Q: The target is an antibiotic biosynthesis monooxygenase from Actinomycetes, with this sequence: MTAVTLMMLARIPEDGLPAFDTYENTVLPLLARYRGTLERRLRGTDDRTEIHLITFASEADYQAYRKDPERLAAAPGLQASRAEVEVFTVRDLG

The starting binder is a nanobody, numbered sequentially along its chain: QVQLVESGGGSVQPGGSLRLSCVVSGYTVGYYFIGWFRQVPGKGLEWVSGIDTDDGKTYYADSVKGRFTISQDNAKNTVYLQMNSLKPEDTAMYYCAAIDLSDGNDGLYIYWGKGTQVTVSS

Modelled complex:
Amino acid sequence: MTAVTLMMLARIPEDGLPAFDTYENTVLPLLARYRGTLERRLRGTDDRTEIHLITFASEADYQAYRKDPERLAAAPGLQASRAEVEVFTVRDLG
Amino acid sequence: QVQLVESGGGSVQPGGSLRLSCVVSGYTVGYYFIGWFRQVPGKGLEWVSGIDTDDGKTYYADSVKGRFTISQDNAKNTVYLQMNSLKPEDTAMYYCAAIDLSDGNDGLYIYWGKGTQVTVSS
Repeated sequence: MTAVTLMMLARIPEDGLPAFDTYENTVLPLLARYRGTLERRLRGTDDRTEIHLITFASEADYQAYRKDPERLAAAPGLQASRAEVEVFTVRDLG
Repeated sequence: QVQLVESGGGSVQPGGSLRLSCVVSGYTVGYYFIGWFRQVPGKGLEWVSGIDTDDGKTYYADSVKGRFTISQDNAKNTVYLQMNSLKPEDTAMYYCAAIDLSDGNDGLYIYWGKGTQVTVSS
């Protein structure tokens, strides 16, 4: 019903970037299955941070994405990257 | 803390069967996806099968569909992987893993067992 907007912030160790990129290339395409859209994908100029702005048509869509089996199967790669990831629900203040 | 202990590995000839067990203990309040992964020395970790502990849905990598069956016995906190029609390419260290899907945890926390060896050879 109500759209959900999320901000993801990752801090990526230098030697973890290839694993992090492989993980992202695997899981970001899955967003479309759940009416999710990657609105912005920004990488810090030092390659040590990445920011996503993501929307889902509903909270239920977001929860279904979290449980996607292909996303979960890829989780060891994210763990191996040793990236530190935070996700917050946000709203656009203009 | 969540702990996972695998058992049931061993050596078999091609075409044989084994059943792996993964006993899960130390649950905190939460929701977990339980998966089997395997690793051949010198190669990366490969996902094999998984089960959503909430709704019981099961999932398989293409390489094992039709040969392996994952199941759970909630009364015993155990997940099983029945492996039939085993091939030499199934030789690997098999790991059970619990992926924490509790609110606020987006699969960032994975708890691993120590592994059980499966060897398929003539």

A: All structures and binding changes here are computed predictions, not lab measurements.

Q: Does D103E+I110V in the binder's CDR3 improve binding to the target?

A: No, it's predicted to be roughly neutral. D103 only grazes target R66, and glutamate finds no lasting partner. V110 loses isoleucine's contact with target P76 but keeps the packing on A75 and Q79 and the backbone hydrogen bond to Q79. The starting design remains the baseline.

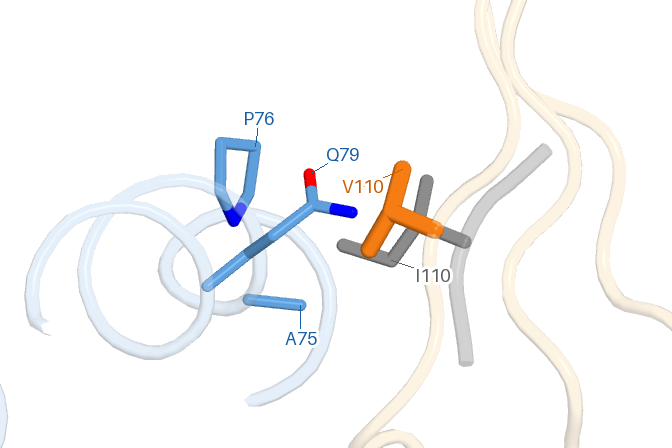
I110V beside target A75, P76 and Q79, with the old side chain gray, the new one orange and target residues blue. These views use one predicted model apiece and draw its polar contacts as dashes; some don't hold up in repeat predictions, and the text doesn't count them.

Q: Does the D106N mutant weaken or strengthen the association?

A: Neither, in the model. This CDR3 aspartate forms a salt bridge with target R66 and hydrogen bonds with Y62 and R71. Uncharged asparagine still bonds to R71 and rests against V87 instead of R66 and Y62, so the salt bridge seems dispensable.

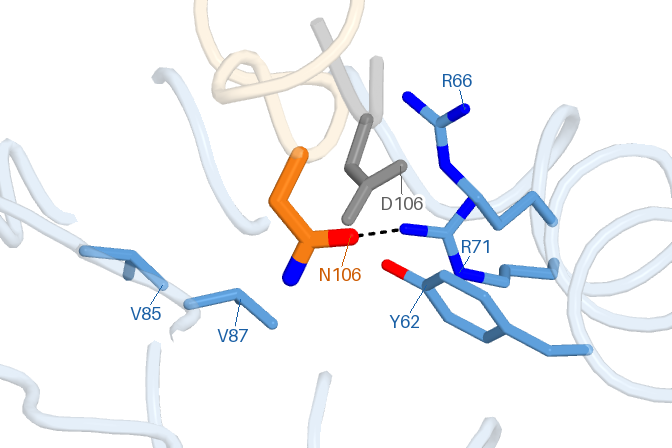
D106N with target Y62, R66, R71, V85 and V87.

Q: What's the binding verdict on Y31D+F33W, in CDR1?

A: Favorable: stronger predicted binding, so this becomes the baseline. Tryptophan covers target L72 as phenylalanine did, with a broader ring. D31 gives up tyrosine's packing on target K67, while binder D54 gains a salt bridge to that lysine. More nonpolar burial or better charge pairing could be responsible, but the replacements aren't separated.

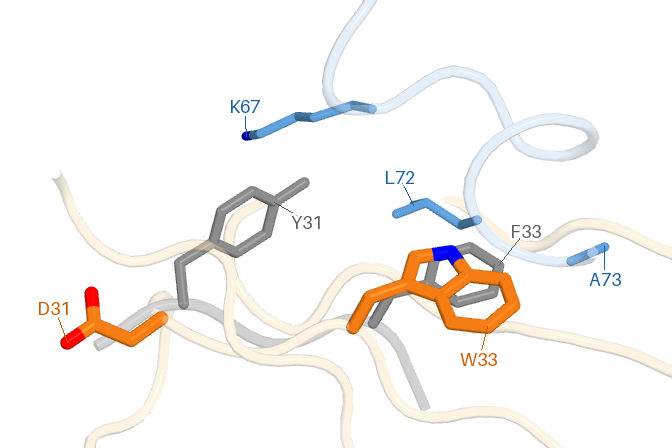
F33W and Y31D with target K67, L72 and A73.

Q: Does D52Y+S102P improve binding?

A: No, predicted binding is worse. In CDR2, Y52 trades aspartate's salt bridge with target K67 for a hydrogen bond to its backbone and packing on L72. P102 keeps serine's backbone bond to target R66, but binder D106 and L108 lose contacts with R71 and V85. A bulky ring or a stiffened CDR3 might disturb the fit.

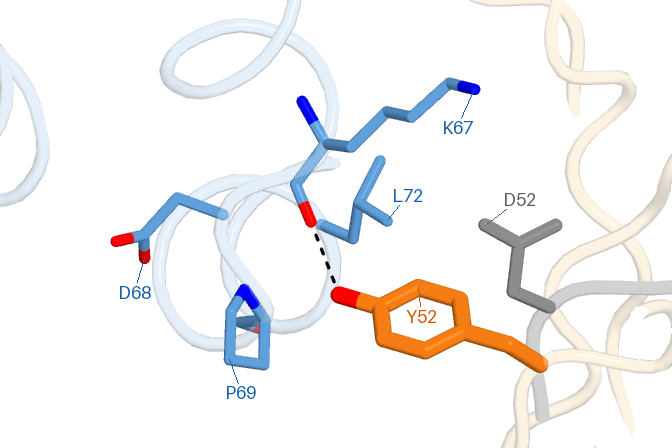
D52Y with target K67, D68, P69 and L72.

Q: Does W33F+I99F+S102E weaken or strengthen the association?

A: The model says it weakens it. Positions 33 and 99 stay on target L72, the CDR3 residue F99 also reaches A75, and E102 retains the backbone bond to R66. These contacts don't explain the decline, though the changed ring sizes may fit L72 less well.

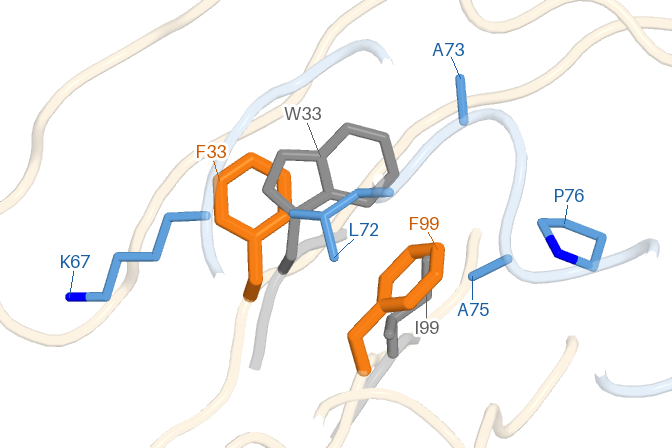
I99F and W33F with target K67, L72, A73, A75 and P76.

Q: What's the verdict on Y59L+L108R?

A: Unfavorable: weaker predicted binding. In CDR2, leucine rests on target P69 as tyrosine did. In CDR3, R108 hydrogen-bonds to the backbone of target V85 but abandons leucine's packing on L78 and V85. A charged group probably suits that greasy patch poorly, although Y59L may contribute.

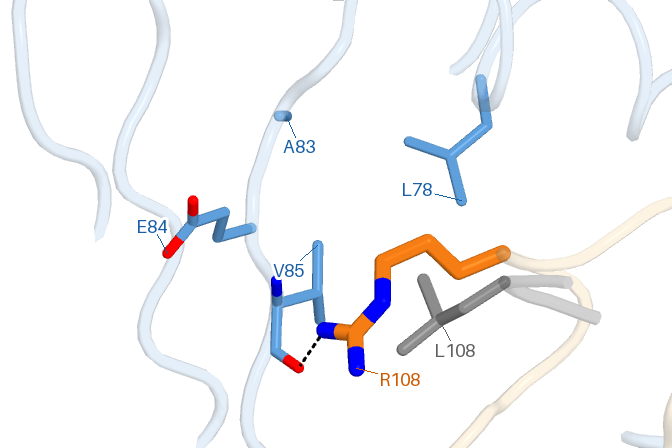
L108R with target L78, A83, E84 and V85.

Q: Does D31Y+I110P improve binding?

A: No, it's predicted to be much worse. Y31 packs on and hydrogen-bonds to target K67, while binder D54 loses its salt bridge there. P110 loses isoleucine's whole hold on target A75, P76 and Q79. Proline has no backbone NH to donate and restricts the chain's shape, making it the likelier culprit, though it isn't tried alone.

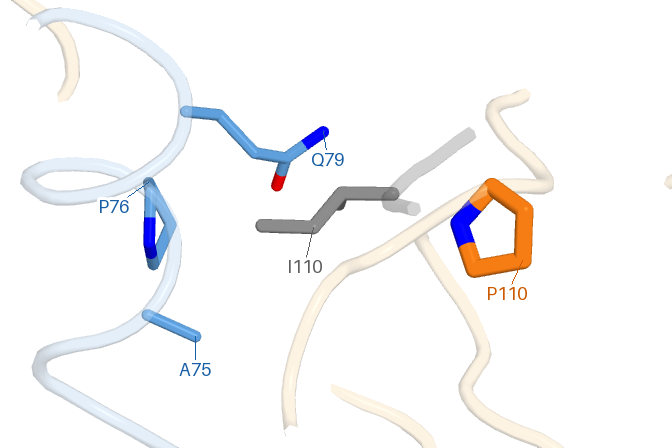
I110P with target A75, P76 and Q79.

Q: Does I99K+L101M weaken or strengthen the association?

A: It weakens it sharply in the prediction. K99 still touches target L72 but brings a positive charge close to R71, which plausibly repels it. M101 keeps the backbone bond to target R66, yet its packing moves from K67 and L72 to R66. Binder D54, S102 and D106 also lose polar contacts.

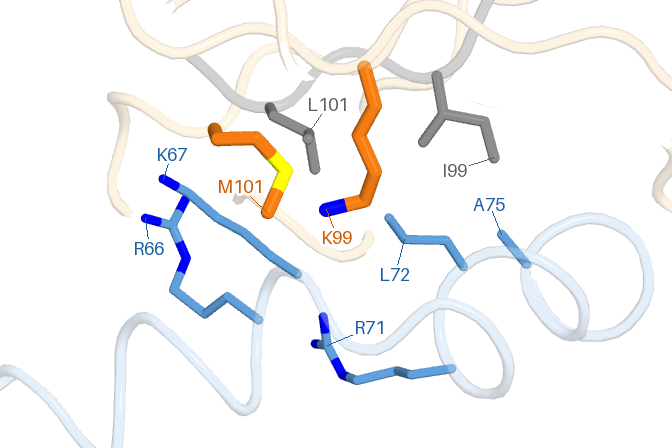
L101M and I99K with target R66, K67, R71, L72 and A75.

Q: What's the verdict on L101Q+L108V+I110L, all in CDR3?

A: Unfavorable, with weaker binding expected. Polar Q101 stays against target K67 but loses L72 and the backbone bond to R66. The shorter V108 keeps target L78 and exchanges V85 for A75, while L110 preserves isoleucine's contacts. That points toward 101 or 108 without settling it.

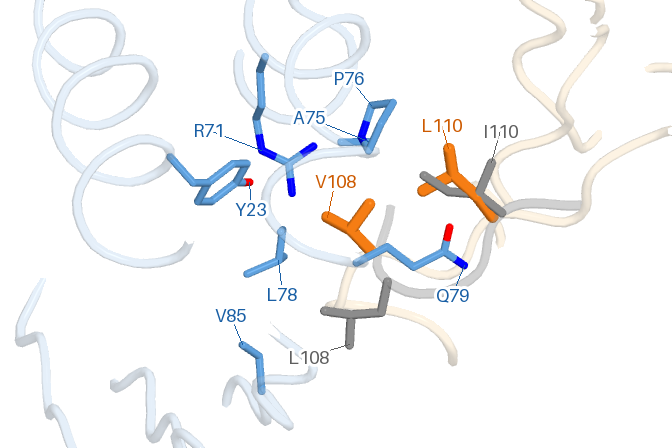
I110L and L108V with target Y23, R71, A75, P76, L78, Q79 and V85.

Q: Does I99V alone improve binding?

A: No, the model has it binding worse. Isoleucine sits against target L72, whereas valine, one carbon shorter, only brushes it. Close nonpolar packing appears to matter here.

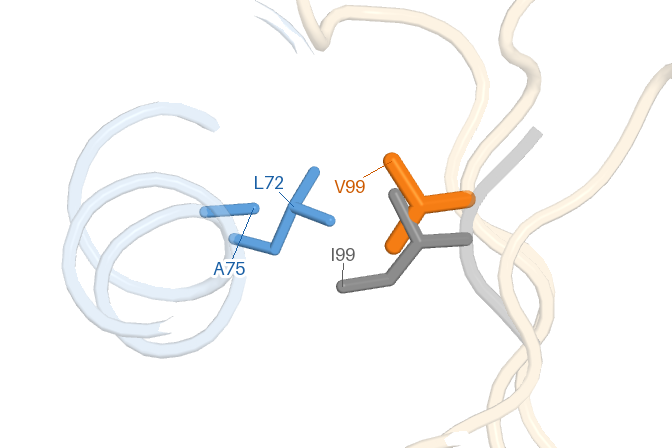
I99V with target L72 and A75.

Q: Does D52Q+S102H weaken or strengthen the association?

A: It's predicted to do neither. Q52 loses the salt bridge with target K67, but binder D31 forms one, perhaps compensating. H102 keeps the bond to target R66, which uses the backbone and so needs no particular side chain.

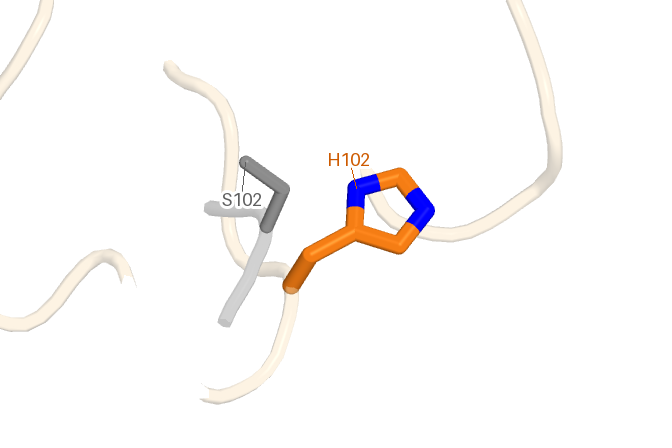
S102H, with no target residue near enough to be drawn.

Q: What's the verdict on G107Q?

A: Indifferent: no real predicted change. This CDR3 glycine skims target R71 and A75, while glutamine reaches the backbone of A83 and V85, forming hydrogen bonds at a strand's edge. Binder D106 leaves target Y62, R66 and R71 for the V87 backbone, so gains and losses may cancel.

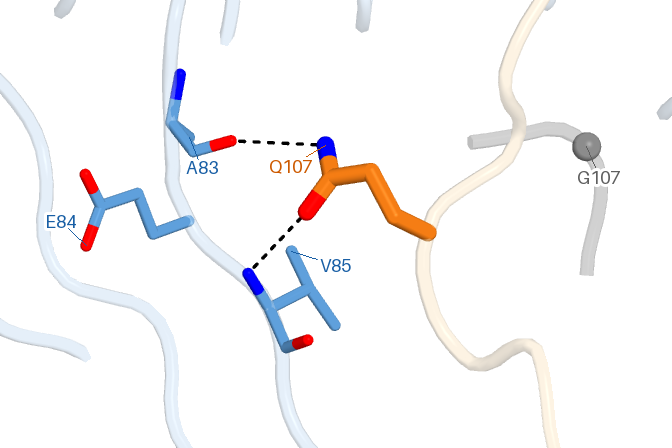
G107Q with target A83, E84 and V85, the old binder overlaid on the new pose.

Q: Does W33T+Y59W+I99V improve binding?

A: No, computed binding is worse. T33 and V99 still touch target L72 with smaller side chains, and W59 takes tyrosine's place on P69. Binder F37 loses target A73, and D54 loses its K67 salt bridge. Thinner cover over L72 is a plausible cause, and I99V is already unfavorable alone.

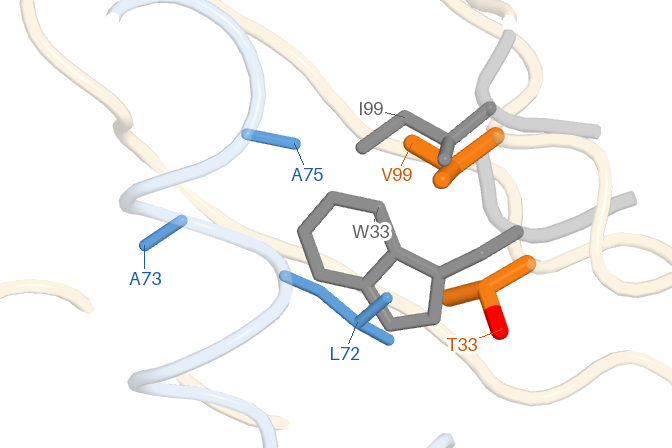
I99V and W33T with target L72, A73 and A75.

Q: Does Y32F+L101V+G107Q weaken or strengthen the association?

A: It strengthens it in the model, and this mutant becomes the baseline. Position 32, in CDR1, has no stable target contact either way. V101 preserves leucine's contacts with target R66, K67 and L72. Q107 again bonds to the A83 and V85 backbone, now also packing on E84, and binder D106 again shifts to V87. Since G107Q alone is neutral, the gain seems to need one or both companions, perhaps through loop shape.

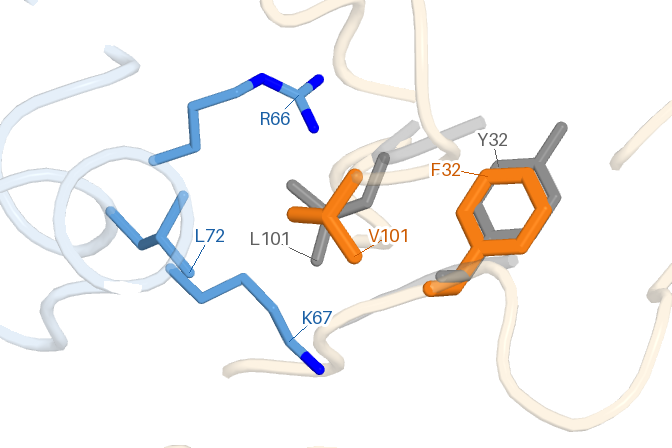
L101V and Y32F with target R66, K67 and L72.

Q: What's the verdict on W33L?

A: Unfavorable: far weaker predicted binding. Leucine still meets target L72, but binder D54 loses its K67 salt bridge and D106 moves from V87 back to Y62 and R66. As the only replacement, it suggests that being nonpolar isn't enough here, and that tryptophan's broad ring helps seat the neighboring loops.

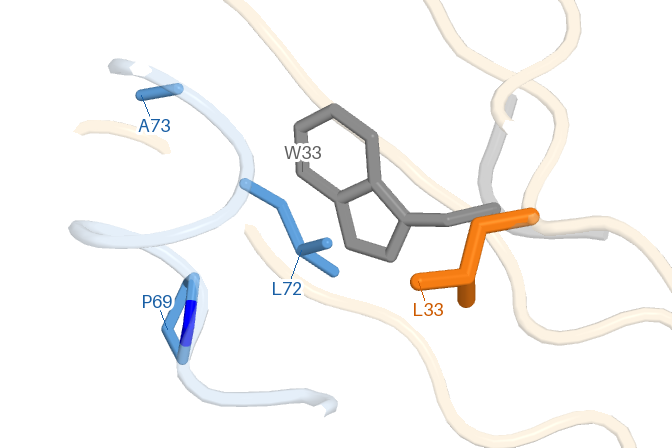
W33L with target P69, L72 and A73.

Q: Does G104P, in CDR3, improve binding?

A: Yes, it's predicted to, and it becomes the baseline. Glycine hardly touches target R66, and proline only skims R66 and V87, but the loop rearranges. Binder D103 bonds to R66 through its backbone in place of S102 and N105, I99 reaches target A75, and N105 packs on E86, while D106 loses its V87 bond. Proline may hold the loop in a shape that fits.

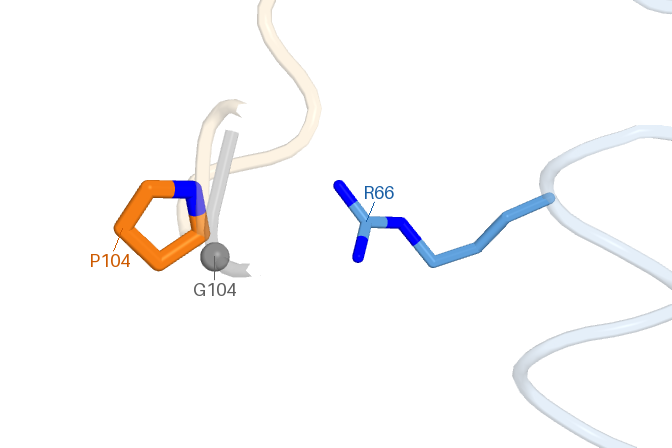
G104P near target R66.

Q: Does I99W+Q107M weaken or strengthen the association?

A: It greatly weakens the predicted association. W99 touches target L72 and A75 as isoleucine does, though its bulk may crowd them. Methionine lacks glutamine's amide and loses the bonds to the A83 and V85 backbone. Binder N105 also lets go of target E86 and V87, and L108 of A75. Either replacement could be responsible.

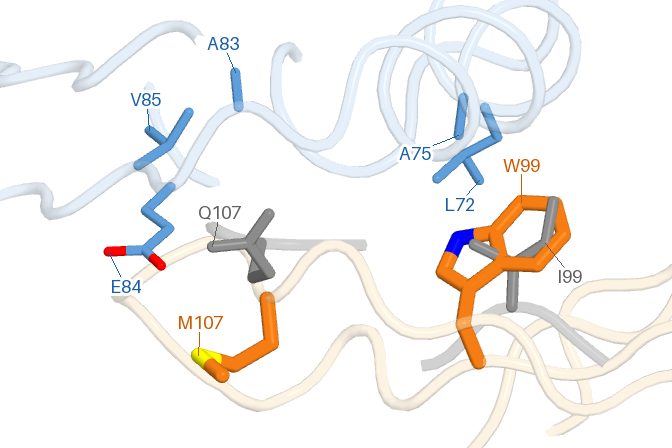
Q107M and I99W with target L72, A75, A83, E84 and V85.

Q: Which design comes out best overall?

A: The one carrying Y31D+Y32F+F33W+L101V+G104P+G107Q, with a confidently modelled interface and far stronger predicted binding than the start: QVQLVESGGGSVQPGGSLRLSCVVSGYTVGDFWIGWFRQVPGKGLEWVSGIDTDDGKTYYADSVKGRFTISQDNAKNTVYLQMNSLKPEDTAMYYCAAIDVSDPNDQLYIYWGKGTQVTVSS

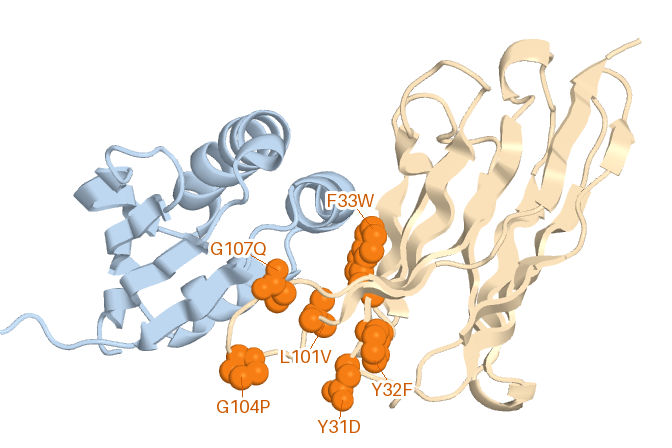
The final complex, target pale blue and binder pale orange, with side chains changed from the start as orange spheres.

Q: What does this target want from a binder?

A: The predictions favor close nonpolar packing along its helical surface. Around target L72, that means tryptophan at binder position 33, isoleucine at 99, and valine or leucine at 101. Binder L108 covers target A75 and L78, and an aliphatic residue at 110 packs on A75 and Q79 while bonding to Q79 through its backbone. Binder Y59 rests on target P69, and framework residues F37, L45, W47 and W112 cover A73 and P76.

Around that core, the favored design sets D52 and D54 against target K67, and D106 against R66 and R71, although the charges at 52 and 106 appear replaceable. It shapes CDR3 with P104 and meets the target's strand backbone with the amides of N105 and Q107.

The predictions argue against shrinking 33 or 99. From combined replacements, they also caution against aromatic bulk at 99, positive charge at 99 or 108, glutamine at 101, methionine at 107 and proline at 110.